Scientist: The target is a YHS domain-containing protein from an Armatimonadota bacterium: MLGIALLGMLAWFLRAASQGESDRTVPAERLVEIGITGYFDEEPPPADRAKFEKEIFTTPRGIYTEEDVKANGNTWPSAKYPQNDFPIDLKPRPGDFIDPVLLTRADPNRSWIINGEKYYFACNQSIEEQVLRARNFPSRVRPASEFIQK

The starting design is a 93-residue minibinder: MDPFEELAERAYDLAEEAARLDGLRLLFILPRDEDDPDRVDVRFFAYRRADGASEERVRAAIERAIDLLREIYERFLDDEEELEEIVEALRAL

Predicted starting complex, target first:
């Protein structure tokens, strides 16, 4: 679990540190990743994360619809996108797409269709969380138009 | 509301509050097994930029994240040593 997500965030960290844009404006970024698998009130069996990813993205639930599954190509983010290419940017400019989960600048080449709307994301993990929100907490899914930097 | 939904709502609220701070982001990924709803697979990421928002406000948000993670561990995992390693990592941000 740690390896895939950590490698993506680590690569971003190394790129930021090595770019040398400005000594004063590129602070050391730190990432803590925690994976927790368990059961309420019971001893857990191990999680099958590959099963969860495929199930989450290829079956409809809530406001994540069968039309969304088809529009996205009946696939899942780890099959479609590399994990570790996009730097975390907390200072988006007007007109930039904003990741609806991280609230950072999104990669305009990393997108997913949810409830008939196209959202853009900085990483695959935030795609997963937005779809989980659409599946389980539809009131937390705001219109895509709210995620364009003003 | 069931305990998973309550936990998820608290996590989302904390993440939104933290995002209003310049230089802190929290990400909770909360998959739910529809065939086994008592099963939880939680992932958490914390990212901090050193030149961002007030140290006091960032530290307060991190401590609230620690409190939430302690509750998760109390309900799903009984591993105090692992939890303390996580807490040390979060406090080092």
């Amino acid at each position: 679990m740690l390896g895939i997500a950590l490698l993506g965030m680590l690569a971003w960290f190394l790129r930021a540190a090595s770019q040398g844009e400005s000594d004063r404006t590129v602070p050391a970024e730190r990432l803590v990743e925690i994976g927790i698998t368990g059961y309420f009130d019971e001893e857990p069996p191990p999680a099958d994360r590959a099963k969860f990813e495929k199930e989450i993205f290829t079956t409809p639930r809530g406001i994540y619809t069968e039309e969304d599954v088809k529009a996205n190509g009946n696939t899942w983010p780890s099959a479609k996108y590399p994990q570790n290419d996009f730097p975390i940017d907390l200072k988006p400019r007007p007109g930039d797409f904003i990741d609806p989960v991280l609230l950072t600048r999104a990669d305009p080449n990393r997108s997913w269709i949810i409830n008939g709307e196209k959202y853009y994301f900085a990483c695959n993990q935030s795609i997963e969380e937005q779809v989980l929100r659409a599946r389980n907490f539809p009131s937390r899914v705001r219109p895509a138009s709210e995620f364009i930097q003003k | 509301m069931d305990p998973f939904e309550e936990l998820a709502e608290r996590a989302y609220d904390l993440a939104e509050e933290a995002a209003r701070l310049d230089g802190l982001r929290l990400l909770f990924i909360l998959p739910r097994d529809e065939d086994d709803p008592d099963r939880v697979d939680v992932r958490f990421f914390a990212y901090r930029r050193a030149d961002g928002a007030s140290e006091e406000r960032v530290r307060a948000a991190i401590e609230r994240a620690i409190d939430l993670l302690r509750e998760i561990y109390e309900r799903f995992l009984d591993d105090e040593e692992e939890l303390e390693e996580i807490v040390e990592a979060l406090r080092a941000l």

How does it sit?

Colleague: Its first helix lies against the target's Phe137 and Arg140. Its first strand crosses the target's Leu102, Gln125 and Glu129, and its second pairs with the target strand carrying Val32, Ile34 and Ile36. These structures are models, and every effect on binding is a prediction drawn from them.

Scientist: What does Y12M, in the first helix, do?

Colleague: Predicted binding is greatly improved, making this the current lead. The binder's Tyr12 hydrogen-bonds to the target's Glu129 and packs against Arg133, Phe137 and Arg140. Methionine gives up Glu129 but keeps the rest, so a flexible, nonpolar side chain may fit this patch more comfortably.

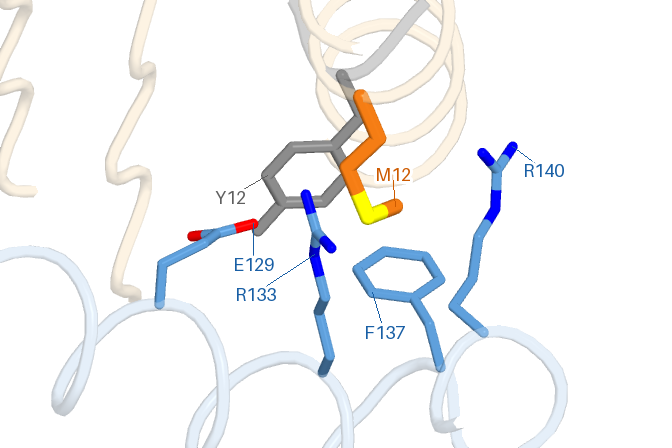
Y12M beside the target's Glu129, Arg133, Phe137 and Arg140, with the old side chain gray, the new one orange and target residues blue. These views use one predicted model apiece and draw its polar contacts as dashes; the description keeps to bonds found in a majority of the models.

Scientist: How about A19H in the first helix, R43T in the second strand and E82L in the third helix?

Colleague: That candidate comes out far behind in the prediction. The binder's His19 still touches the target's Leu103, and position 82 has little contact either way. Threonine loses the salt bridge from the binder's Arg43 to the target's Glu128. That may contribute, but the three effects cannot be separated.

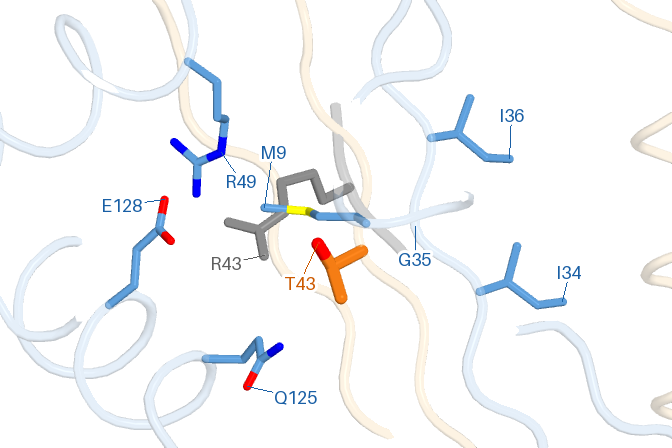
R43T near the target's Ile34, Gly35, Arg49 and Glu128.

Scientist: And R32L, in the loop between the strands?

Colleague: It is predicted to be neutral, so Y12M alone stays. The binder's Arg32 only grazes the target's Phe52, and leucine finds no lasting partner, so there seems little to lose.

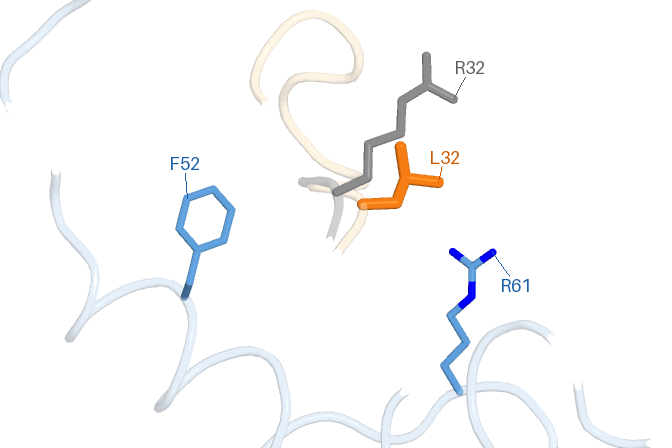
R32L with the target's Phe52 and Arg61.

Scientist: What if M12R is paired with I29M in the first strand?

Colleague: Computed binding goes down sharply, and no reliable bound arrangement emerges. In the current lead, the binder's Ile29 rests against the target's Gln125 and Glu128, while Met12 sits by the target's Arg133 and Arg140. Another arginine there could be repelled, though either substitution might be responsible.

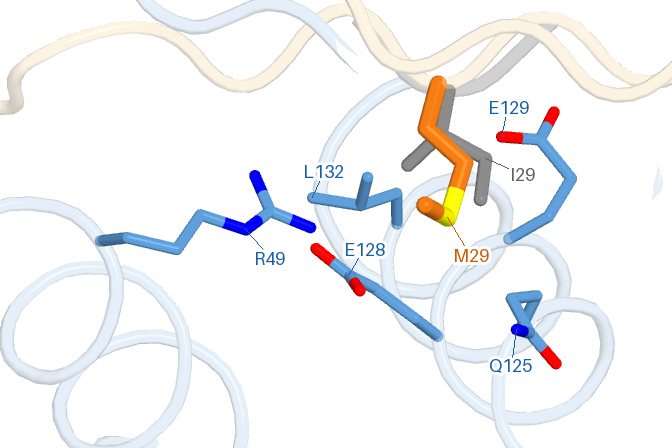
I29M laid onto the earlier pose, near the target's Gln125, Glu128 and Leu132.

Scientist: What about P31E, in the loop?

Colleague: Predicted binding is unchanged, and the current lead stands. The binder's Pro31 touches the target's Leu132. Glutamate also reaches Phe52 and Ile56 but brings its charge near the target's Glu128, so packing and repulsion may cancel.

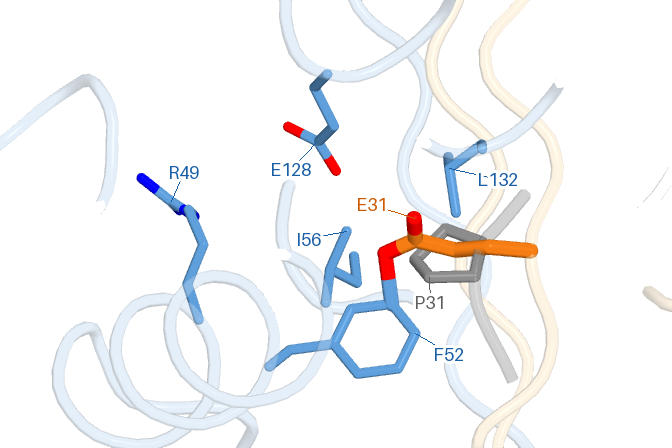
P31E among the target's Phe52, Ile56, Glu128 and Leu132.

Scientist: Take R39D in the loop with F45L in the second strand.

Colleague: The pair is favored by the calculation and becomes the current lead. The binder's Arg39 forms a salt bridge with the target's Asp48 but sits close to Lys51. Aspartate sheds both interactions and only brushes the target's Phe52. The binder's Leu45 keeps phenylalanine's contacts with the target's Glu33 and Gln125. Relieved repulsion or a better fit at 45 could explain the gain.

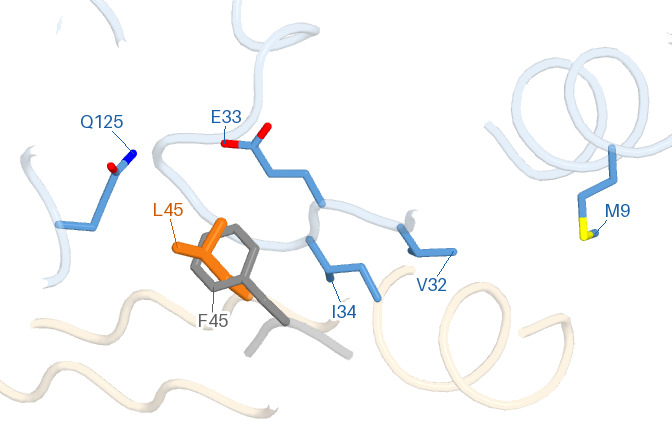
F45L beside the target's Glu33, Ile34 and Gln125.

Scientist: How does F44H, in the second strand, fare?

Colleague: It is predicted to be strongly deleterious and is dropped. The binder's Phe44 packs against the target's Ile34, whereas histidine touches Ile36, and the binder's Leu90 also loses Ile34. A polar ring probably suits this hydrophobic junction poorly.

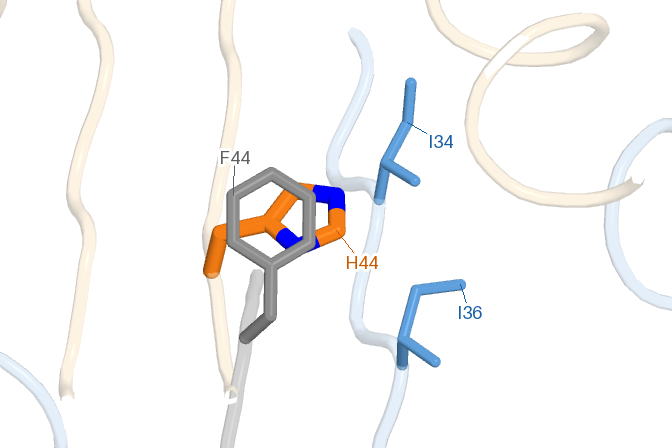
F44H with the target's Ile34 and Ile36.

Scientist: And E34L in the loop, with E85D in the third helix?

Colleague: Computed binding goes down steeply, leaving no trustworthy pose. The binder's Glu34, though near the target's Glu55, forms salt bridges with Arg61 and Arg135 that leucine cannot make. Its Glu85 has no stable target contact, so I suspect the lost charge, without being able to isolate it.

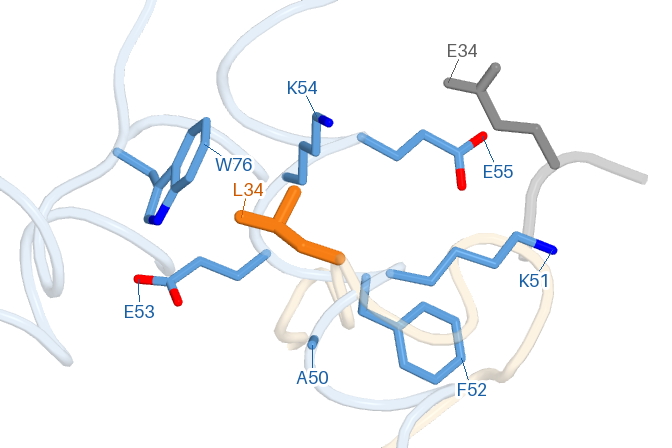
E34L laid onto the earlier pose, near the target's Lys51, Phe52 and Glu55.

Scientist: What happens with I29V, R43Q and L45M, across both strands?

Colleague: Predicted binding is improved, and all three join the current lead. The binder's Val29 keeps isoleucine's contacts with the target's Gln125 and Glu128. Its Gln43 replaces a salt bridge to the target's Glu128 with hydrogen bonds to both Glu128 and Arg49; a neutral amide can partner either charge. Its Met45 keeps the target's Gln125 and trades Glu33 for Cys123. The credit belongs to the set, which comes out ahead even though the binder's Phe44 loses the target's Ile34.

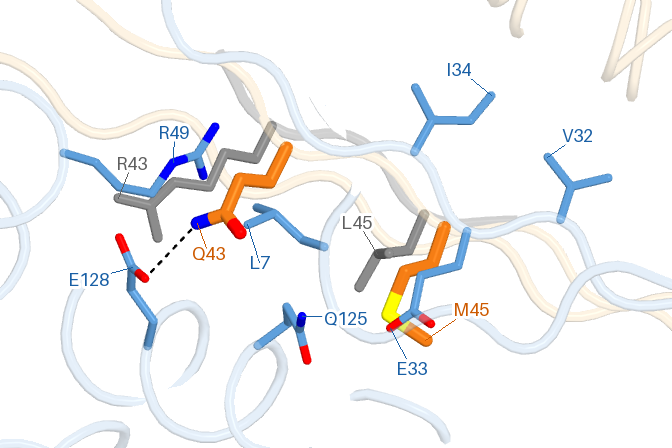
R43Q and L45M near the target's Glu33, Arg49, Gln125 and Glu128.

Scientist: What about E82T and A92Y, both in the third helix?

Colleague: They are heavily disfavored by the calculation, which cannot place the binder with confidence. In the current lead, the binder's Glu82 touches the target's Ile36, and its Ala92 backbone hydrogen-bonds to the target's Arg30. Tyrosine might crowd that spot, or threonine might weaken the helix.

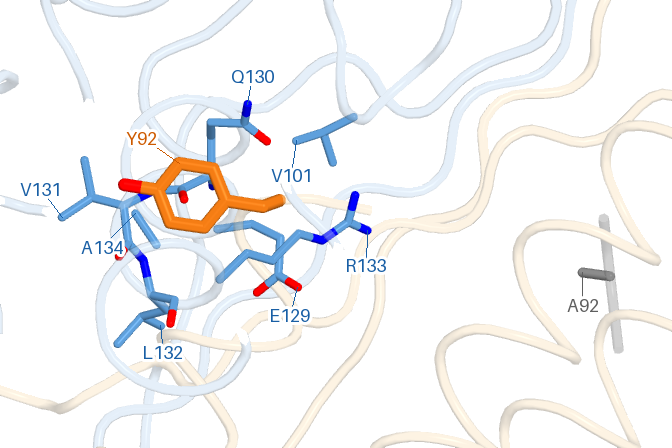
A92Y laid onto the earlier pose, near the target's Glu129, Leu132 and Arg133.

Scientist: Consider A8K in the first helix, R48Q in the second strand and D79Q in a later loop.

Colleague: Predicted binding is greatly reduced, with no dependable complex. The binder's Ala8 sits against the target's Phe137, where a long, charged lysine may fit badly. Replacing its Arg48 should ease repulsion from the target's Arg30, and its Asp79 has no regular partner. Position 8 is therefore a plausible but unproven cause.

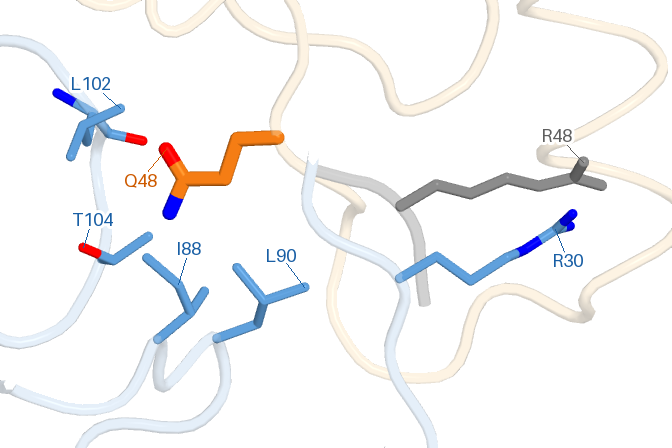
R48Q laid onto the earlier pose, near the target's Arg30, Ile88 and Leu90.

Scientist: And D39E with E81L, in the third helix?

Colleague: This candidate falls far behind in the prediction, without a convincing pose. By now the binder's Asp39 forms a salt bridge with the target's Lys51, and glutamate keeps that charge. The binder's Glu81 has no consistent target contact. These contacts do not explain the drop.

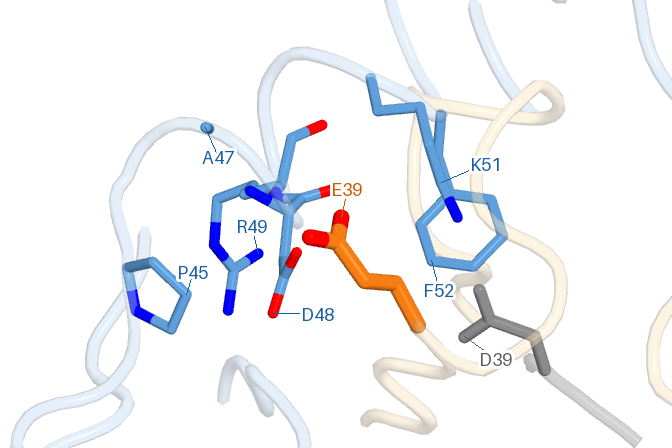
D39E laid onto the earlier pose, near the target's Asp48, Lys51 and Phe52.

Scientist: What does A92P do?

Colleague: Computed binding holds level, so the current lead remains. The binder's backbone hydrogen bond to the target's Arg30 disappears, while its Glu82 gains a salt bridge to the target's Arg49. The hydrogen bond seems dispensable or compensated.

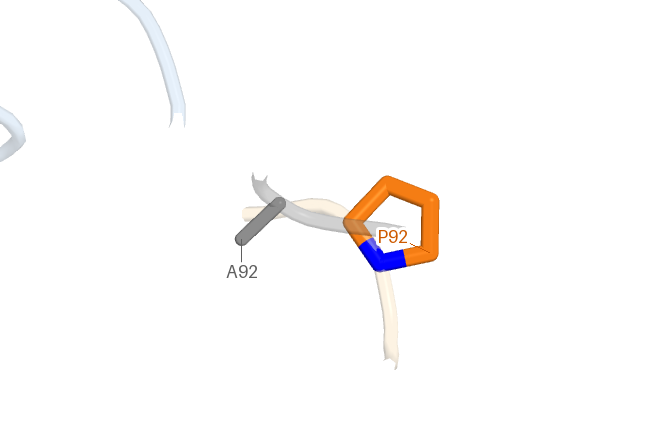
A92P, with no target residue close enough to be drawn.

Scientist: And R49K, in the second strand?

Colleague: The calculation neither favors nor disfavors it, and arginine stays. The binder's Arg49 lies near the target's similarly charged Lys91, whereas lysine rests on the target's Leu90. The binder's Met45 meanwhile loses the target's Cys123, so small changes may offset each other.

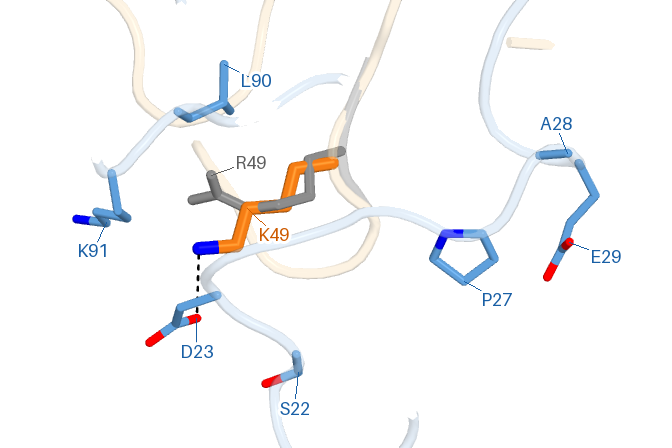
R49K near the target's Glu29, Leu90 and Lys91.

Scientist: How about D33S in the loop, with Q43I?

Colleague: Predicted binding is about the same, and neither is kept. Replacing the binder's Asp33 removes both attraction to the target's Lys51 and repulsion from Glu55. Its Ile43 exchanges glutamine's hydrogen bonds for packing on the target's Thr37, suggesting those bonds are not essential.

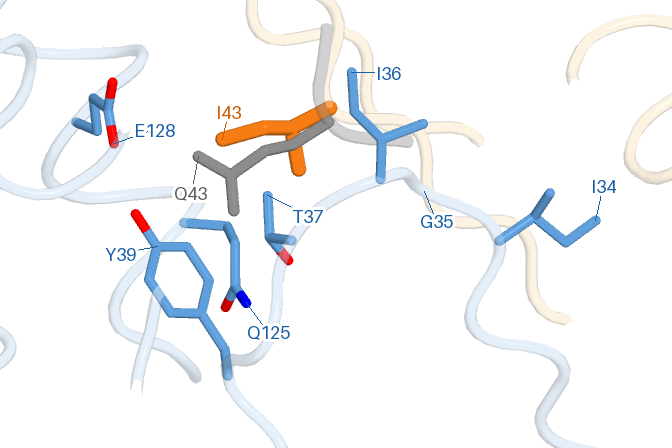
Q43I near the target's Ile36, Thr37 and Glu128.

Scientist: What about M45F?

Colleague: That substitution is predicted to be neutral, and methionine stays. The binder's Phe45 keeps the target's Gln125 but loses Cys123, so the position appears to accept either hydrophobic shape.

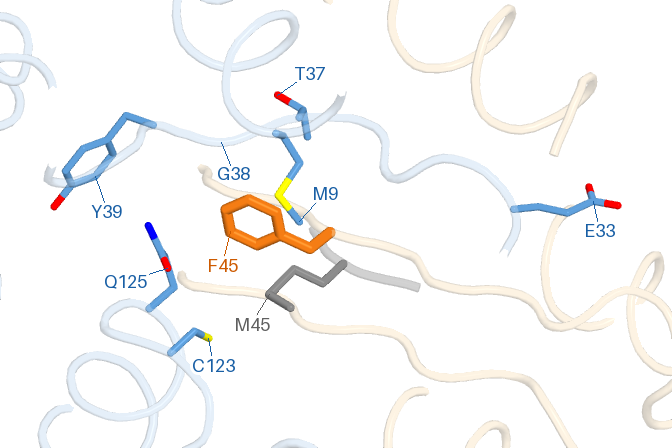
M45F beside the target's Cys123 and Gln125.

Scientist: Which design is best overall?

Colleague: The one carrying Y12M, I29V, R39D, R43Q and F45M relative to the start. It comes out far ahead in the prediction, with a confidently modeled interface: MDPFEELAERAMDLAEEAARLDGLRLLFVLPRDEDDPDDVDVQFMAYRRADGASEERVRAAIERAIDLLREIYERFLDDEEELEEIVEALRAL

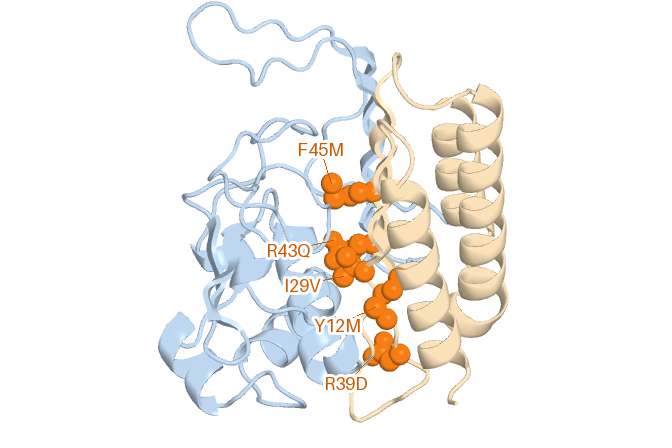
The final complex, with the target pale blue, the binder pale orange and side chains that differ from the start as orange spheres.

Scientist: So what does this target want from a binder?

Colleague: The predictions most clearly favor methionine at binder position 12, against the target's Arg133, Phe137 and Arg140, and phenylalanine over histidine at 44. The best model places small Ala8 on the target's Phe137, with the binder's acidic Glu9 and Asp13 meeting Arg140. Along the target's Gln125 it uses hydrophobic binder residues at 27, 29 and 45, with some freedom at 45, while the binder's Arg25 hydrogen-bonds to the backbone of the target's Leu102 and Leu103.

Acidic binder residues at 34 and 39 complement the target's Arg61, Arg135 and Lys51. Glutamine at 43 bridges the target's Arg49 and Glu128, though it appears replaceable. The predictions argue against a polar ring at 44. More tentatively, since these came in combinations, they discourage positive charge at 8 or 12, removing the acid at 34, and a bulky aromatic at 92.